Binder design against a DUF1697 domain-containing protein

The target was a DUF1697 domain-containing protein from Nocardioidaceae.

Target sequence: MTTHLAFLRAINLGKHRKLPMALVKESLAAAGFTGIETHLATGNVRVETSKRSQSVVEQAVERALSASAGFDVPTIVFSPAELSALYDDAVRLEVSAQRRYVTLLRDHPSAELASEIDGWEAPGEGAKVLGRAVYWWIDHPNAAAKMSNARVEKQLGTATTRDIKVVRTLVERWCS

Starting minibinder sequence: DEEERRRREAEAFAREMLEDGGYEEESEEEEEDYDFLFDQLVAAYMQFKEEGYDMSDEDLLDEIEDAVV

Here is the predicted structure of the unmutated complex.
């Protein structure tokens, strides 16, 4: 059995894409997953399965959730080792900004695209590619932010964003 | 003044989206996650408005929701 961390994209904002965490747990259990835990309505999920492949697990989660939710739920899967490593790398950068975010990526960015993100500059902002993630931060009011999940998706494909504090909590709870 | 009015409009939008989504702030972690989502919704609203989108369009509101997280 292998532990996978599933990050659900674009749920529970507004009135259209509602997906209670109880329904997530029920749906994944019915699909044969075990060891199911959720954290927060943003859709951070732990599962166990005999499946080892990221894409196989992503597709299985997406099928189970779309069947019960009635809409597609794009899902990005990380191993505990991958999430822990990217968190350690983010900590090592020692970014002091108050607002620090991790945009998780379905696909590994090319070296060229990673270099473009690493070279990206905006007043009071910074970004760095860490494995299958873009770590980015803001030292100004968020209303003026130039970086976003949508901007990352235009360059790097399917993505979902979390506060670094959430990533820390998940590493502490699910990656040890 | 004008920027402040736009900011208040974006903040009202963000609060409504989170209320409609049923977010609960029962714990420190839920409060922090609410604040994170609020910030992302405000930023997205301001960007779409600056780009000239019709903010009364409900299909656009779904696009903002999809673009945020």
């Amino acid at each position: 059995m292998t532990t996978h961390l599933a990050f659900l994209r674009a749920i529970n904002l507004g009135k259209h894409r509602k997906l209670p965490m109880a329904l997530v747990k029920e749906s994944l259990a019915a699909a044969g997953f075990t060891g199911i835990e959720t954290h927060l309505a943003t859709g951070n999920v732990r599962v166990e399965t005999s499946k080892r492949s990221q894409s196989v697990v992503e597709q299985a989660v997406e099928r189970a959730l779309s069947a019960s939710a009635g809409f597609d739920v794009p899902t990005i899967v990380f191993s505990p080792a991958e999430l822990s490593a990217l968190y350690d790398d983010a900590v090592r950068l020692e970014v002091s900004a108050q607002r620090r975010y991790v945009t998780l990526l379905r696909d590994h960015p090319s070296a060229e695209l990673a270099s473009e993100i690493d070279g990206w500059e905006a007043p009071g902002e910074g970004a760095k590619v860490l494995g299958r993630a873009v770590y980015w931060w803001i030292d100004h009011p968020n209303a003026a932010a130039k970086m976003s999940n949508a901007r990352v998706e235009k360059q790097l494909g399917t993505a979902t964003t979390r506060d670094i504090k959430v990533v820390r909590t998940l590493v502490e709870r699910w990656c040890s | 003044d004008e920027e402040e009015r736009r900011r208040r409009e974006a903040e009202a939008f963000a609060r409504e989206m989170l209320e409609d989504g049923g977010y609960e702030e029962e714990s420190e972690e839920e409060e922090e996650d609410y604040d994170f989502l609020f910030d992302q919704l405000v930023a997205a609203y301001m960007q779409f408005k600056e780009e000239g989108y019709d903010m009364s369009d409900e299909d656009l509101l779904d696009e903002i929701e999809d673009a945020v997280v």

All structures, and all judgments of whether binding rose, fell or held, came from computation rather than measurement.

The first variant swapped Q to N at position 40 and M to F at position 46, both in the binder's second helix. Q40 had hydrogen-bonded to target Y101, while M46 grazed target A143. Computed binding went down. N40 kept the bond and F46 rested against A143, but binder V42 lost A143 and binder D66 lost a backbone hydrogen bond to target R9, perhaps because the ring crowded its neighbors. The starting design remained the template, the best design so far and the base for further swaps.

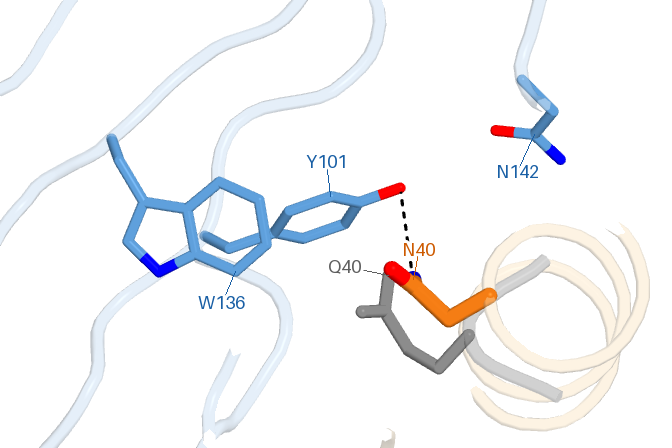
Q to N at position 40 near target Y101, W136 and N142, with the old side chain gray, the new one orange and target residues blue. Throughout, dashed lines are the polar contacts of just the one model drawn; only those that persist from model to model count as bonds in the text.

Next came E to Y at position 30 and D to N at position 39, in the same helix. E30 had brushed target L40, and D39 had formed a salt bridge with target R99 and a backbone hydrogen bond to target N142. The variant ranked about the same and was not kept. Y30 found no lasting partner, and N39 merely touched N142. The salt bridge seemed dispensable, though new contacts from binder A43, M46 and Q47 may have compensated.

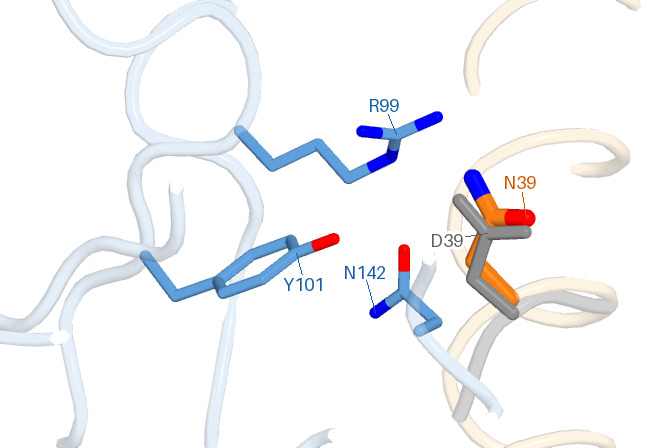
D to N at position 39, with target R99, Y101 and N142.

Another second-helix pair was D to I at position 33 and F to V at position 36. D33 had touched target L40 and hydrogen-bonded to target T42, while F36 lay against target Y101, T161, R162 and D163. The variant badly underperformed in silico and could not be placed reliably on the target. Losing a hydrogen-bond acceptor or a broad aromatic surface could each account for that.

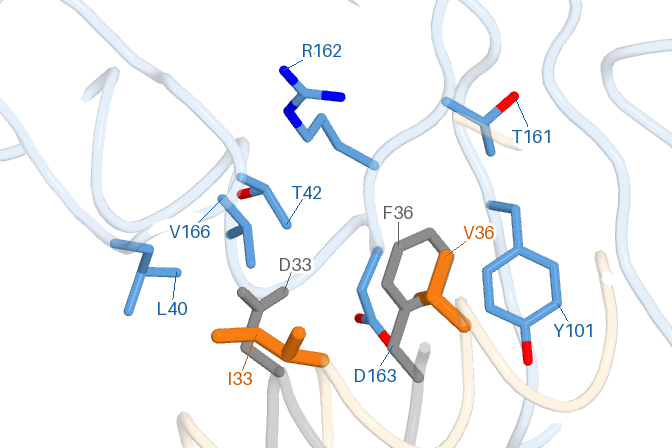
F to V at position 36 and D to I at position 33, with target L40, T42, Y101 and T161 to D163.

In the third helix, the swaps were E to M at position 65 and D to N at position 66. E65 had leaned on target L13, and D66 had held target R9 by a salt bridge and a backbone hydrogen bond. Together they were predicted to diminish binding sharply. M65 still touched L13 and N66 kept the backbone bond, but the salt bridge vanished. Removing acids beside a loop rich in basic residues was the likely cost.

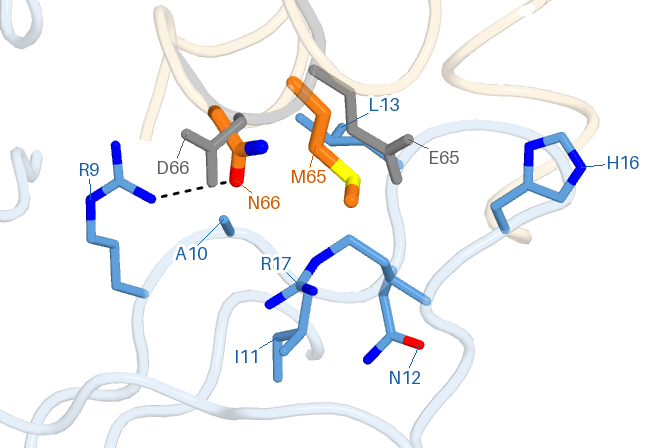
E to M at position 65 and D to N at position 66, with target R9, L13, H16 and R17.

Swaps of E to Y at position 29 and Q to H at position 40 replaced the second helix's salt bridge to target R173 and its hydrogen bond to target Y101. A much weaker binder was expected. Y29 had no consistent contact, and H40 touched Y101 without bonding to it, so either polar loss may have mattered.

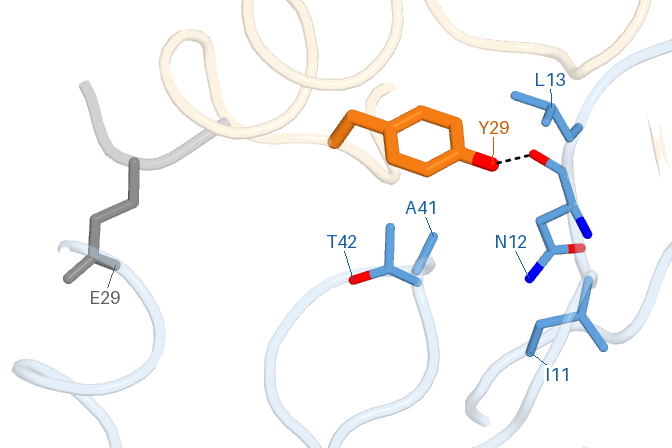
E to Y at position 29, with the old binder overlaid on the new pose and target L13, A41 and T42 shown.

The following variant combined L to N at position 18, in the first helix, with E to P at position 30, in the second. The old residues had only skimmed target L13 and L40, respectively. It ranked far worse, and its binding mode was uncertain. Damage to the binder's fold was plausible, since proline disrupts helices and asparagine replaces a hydrophobic residue poorly.

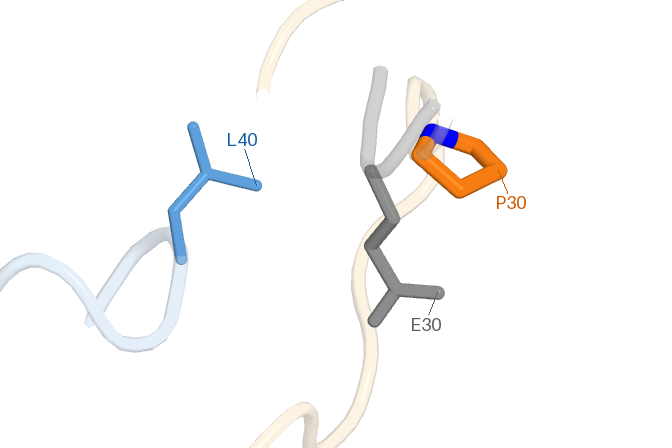
E to P at position 30, beside target L40.

Then came D to E at position 20, in the first helix, and D to E at position 33. D20 had touched target G14 and K15 and made a backbone hydrogen bond to target K18; D33 had engaged target L40 and T42. This variant outperformed the template in silico and replaced it. E20 gave up G14, while E33 kept its hydrogen bond to T42 and now also nestled against it. Binder Q47 and E65 gained hydrogen bonds to the backbone of target A145 and G14, respectively. Longer reach with unchanged charge may have seated the binder better, though neither swap was tested alone.

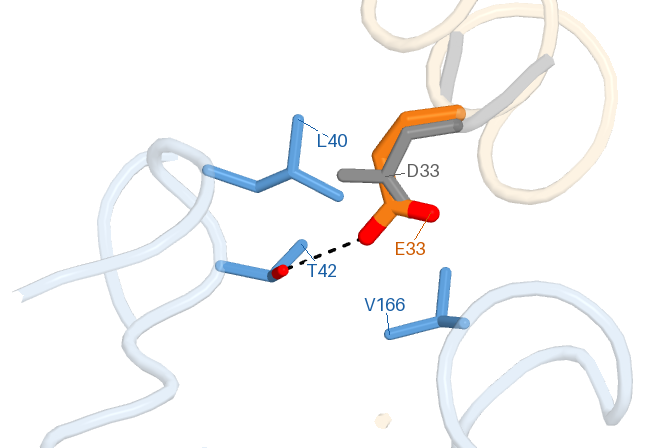
D to E at position 33, with target L40, T42 and V166.

On this template, M to I at position 17 accompanied E to D at position 29. M17, in the first helix, had covered target L13 and G14, while E29 now only grazed target H39, L40, T169 and R173. Computed binding held roughly level, and the template stayed. I17 retained L13 and D29 met H39, suggesting that similar chemistry sufficed at both sites.

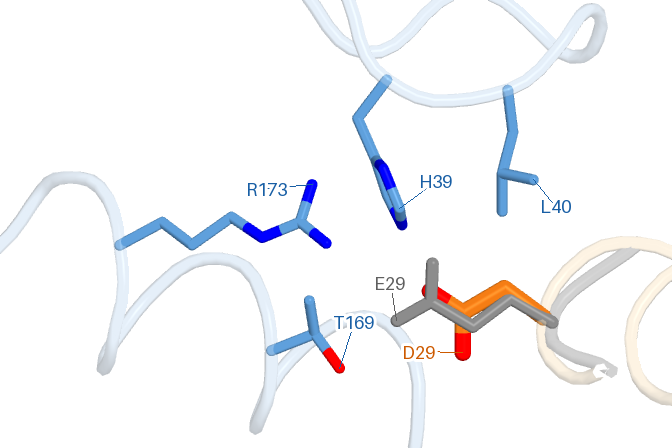
E to D at position 29, with target H39, L40, T169 and R173.

Swapping E to W at position 20 and E to V at position 30 altered residues that had contacted target K15 and K18 and brushed target L40, respectively. Computed binding fell steeply. W20 kept those contacts and added target G14, and V30 still brushed L40, so the contacts explained little. Lost negative charge near the target's lysines may have contributed.

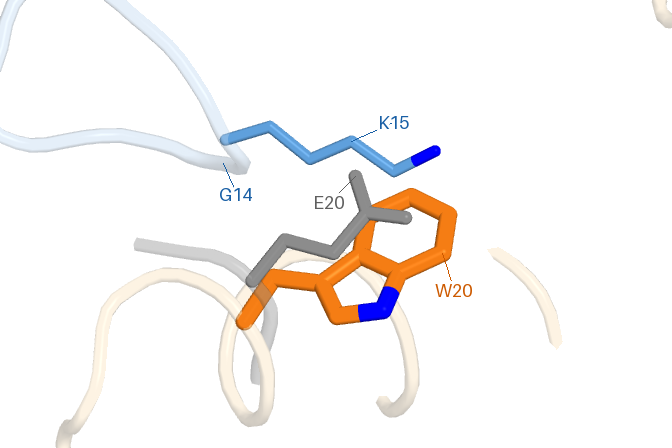
E to W at position 20, with target G14 and K15.

The next pair was E to K at position 33 and E to V at position 65. E33 had bonded to target T42, while E65 had bonded to the backbone of target G14 and touched target H16. The variant ranked far worse, with no dependable docked structure. Neither new side chain could accept those hydrogen bonds, a likely cause.

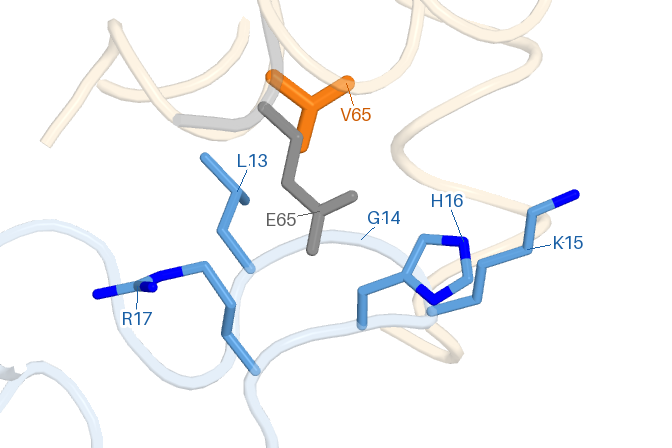
E to V at position 65, with target L13 through R17.

M to E at position 17 was paired with Y to R at position 23, in the loop after the first helix. M17 had lain against target L13 and G14, and Y23 against target A41. These swaps were predicted to diminish binding greatly. E17 hardly reached its old partners, R23 bonded to the backbone of target N12, and binder D66 lost its salt bridge to target R9. Charged side chains probably suited these nonpolar contacts poorly.

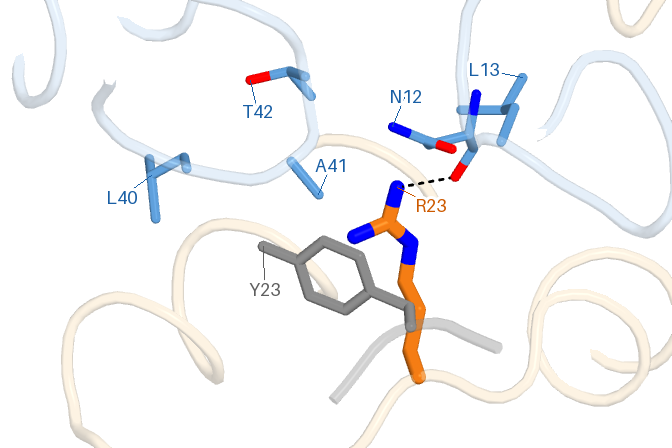
Y to R at position 23, with target N12, L13, L40, A41 and T42.

Another variant carried F to Y at position 36 and E to R at position 65. F36 had filled the site between target Y101 and T161 to D163, and E65 had engaged target G14 and H16. It underperformed heavily in silico and gave no trustworthy pose. The added hydroxyl may not have fitted, but charge reversal beside the basic loop could have been enough.

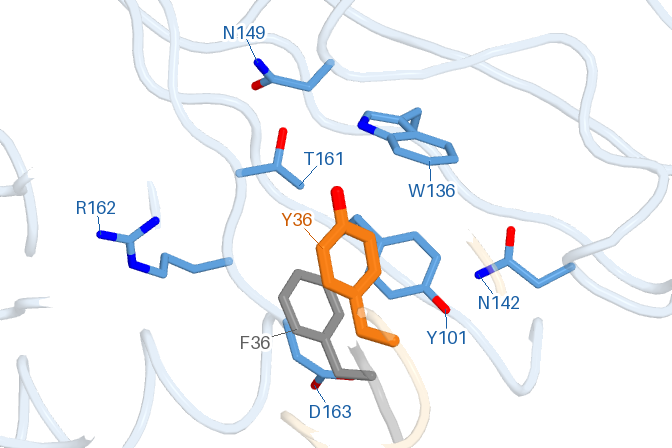
F to Y at position 36, with target Y101, W136 and T161 to D163.

Swaps of L to F at position 18 and E to Y at position 29 replaced residues in only glancing contact, L18 with target L13 and E29 with the target patch around L40 and R173. The result was expected to be a far weaker binder, and its placement was unresolved. Such faint contacts did not explain the drop; altered binder packing or lost charge might.

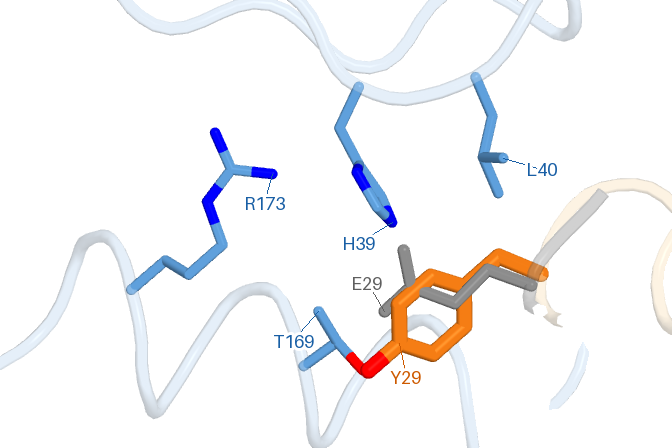
E to Y at position 29, with target H39, L40, T169 and R173.

Y to N at position 23 came with E to K at position 29. Y23 had rested on target A41, and E29 had sat near target R173. Computed binding dropped markedly. N23 made no persistent contact, K29 touched target L40, and binder E20, L37 and Q40 each lost an interaction. Losing the ring or placing lysine near arginine may have shifted the binder.

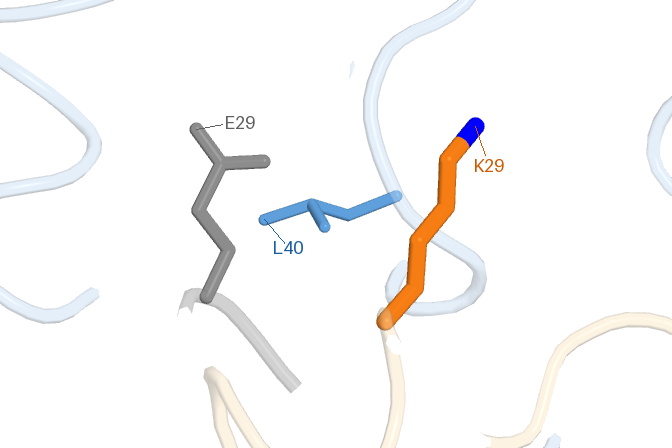
E to K at position 29 beside target L40, with the old binder overlaid on the new pose.

Next were E to Y at position 32, in the second helix, and E to K at position 65. E32 had skimmed target K165, while E65 had met target G14 and H16. The variant ranked much worse. Y32 settled against K165, but K65 touched only target L13, and the salt bridge from binder E50 to target K146 disappeared. The basic loop again appeared to prefer an acid at binder position 65.

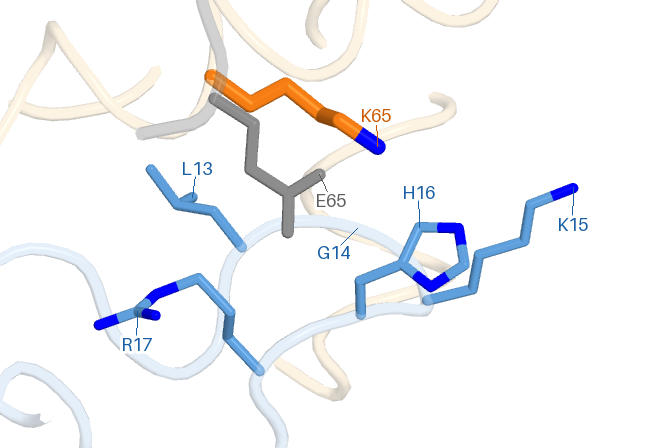
E to K at position 65, with target L13 through R17.

With E to T at position 33 and F to N at position 36, the swaps replaced the binder's link to target T42 and its ring against target Y101 and T161 to D163. A large loss of binding was predicted. T33 scarcely reached the target, while N36 touched Y101 and bonded to the T161 backbone. That bond apparently could not make up for the lost reach and bulk.

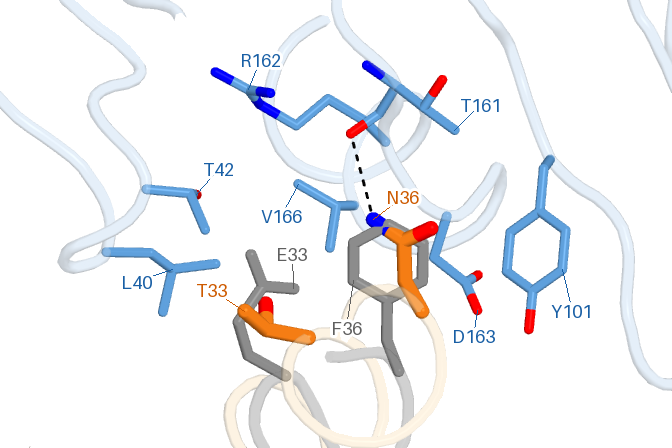
F to N at position 36 and E to T at position 33, with target L40, T42, Y101 and T161 to D163.

M to Q at position 17 was combined with A to Q at position 67, in the third helix. M17 had covered target L13 and G14, and A67 had grazed target R9, N149 and A150. The variant underperformed in silico. Q17 gained a backbone hydrogen bond to G14 but left L13, Q67 added nothing, and binder Q47, E50 and E65 lost polar contacts. Weaker hydrophobic cover of L13 may have contributed.

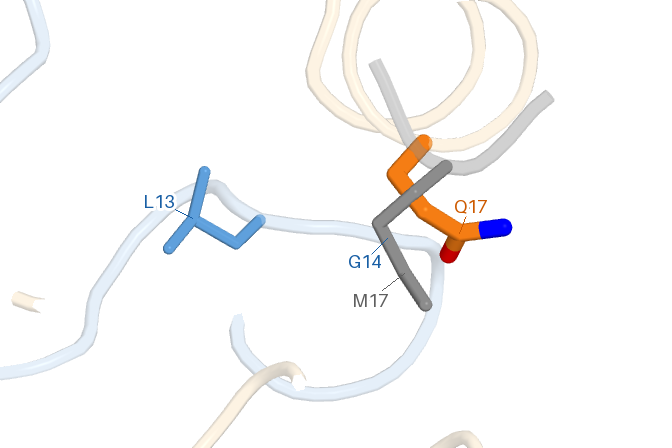
M to Q at position 17, with target L13 and G14.

A further variant swapped D to E at position 62, in the third helix, and V to I at position 69, the binder's C-terminus. D62 had hydrogen-bonded to target H16, while V69 had touched target L13 and made backbone hydrogen bonds to target A10 and T160. The pair was predicted to boost binding and became the template. E62 still touched H16, but binder E65 now supplied the hydrogen bond. I69 contacted target L13, T42 and T161, keeping the T160 bond and trading the A10 bond for one to T161. Isoleucine probably filled this pocket better, though its effect was not isolated.

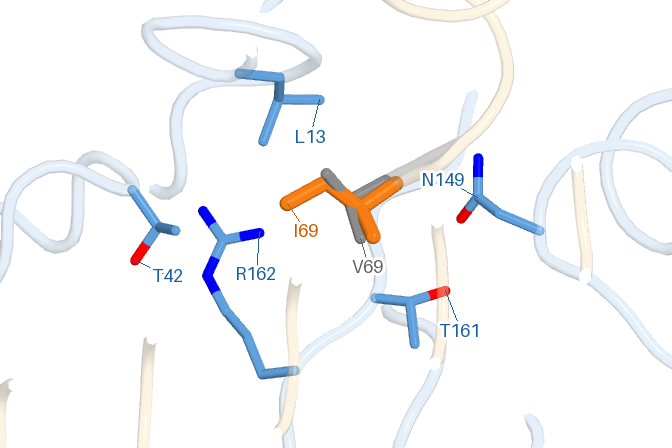
V to I at position 69, with target L13, T42, N149, T161 and R162.

That was the best design overall, carrying D to E at positions 20, 33 and 62 and V to I at position 69. It ranked far better than the start, with a confidently predicted interface.

Final sequence: DEEERRRREAEAFAREMLEEGGYEEESEEEEEEYDFLFDQLVAAYMQFKEEGYDMSDEDLLEEIEDAVI

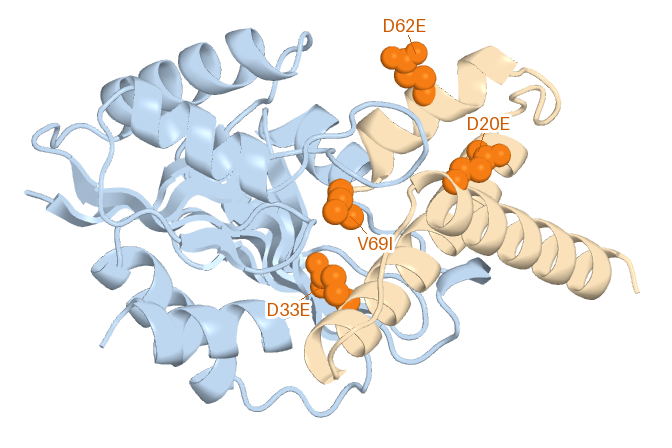
The final complex, with the target pale blue, the binder pale orange and side chains differing from the start as orange spheres.

The predictions favored an acidic binder whose second helix, third helix and C-terminus carried the interface, although paired swaps left each position's preference an inference. The favored hydrophobic contacts were binder F36 against target Y101 and T161 to D163, and binder L37, V68 and I69 around target L13. The favored acids were binder E33 at target T42, E65 at target G14 and H16, and D66 at target R9. Binder E20, Q47 and E50 added polar contacts at target K18, A145 and K146, while the charge at binder position 39 appeared optional.

The predictions also favored keeping a hydrophobic residue at binder position 17, leucine at 18, tyrosine at 23 and an acid at 29. They argued against replacing F36, removing or reversing the charge at binder positions 33, 65 and 66, and putting proline within the second helix. The computed gains came from slightly larger side chains with the same chemistry.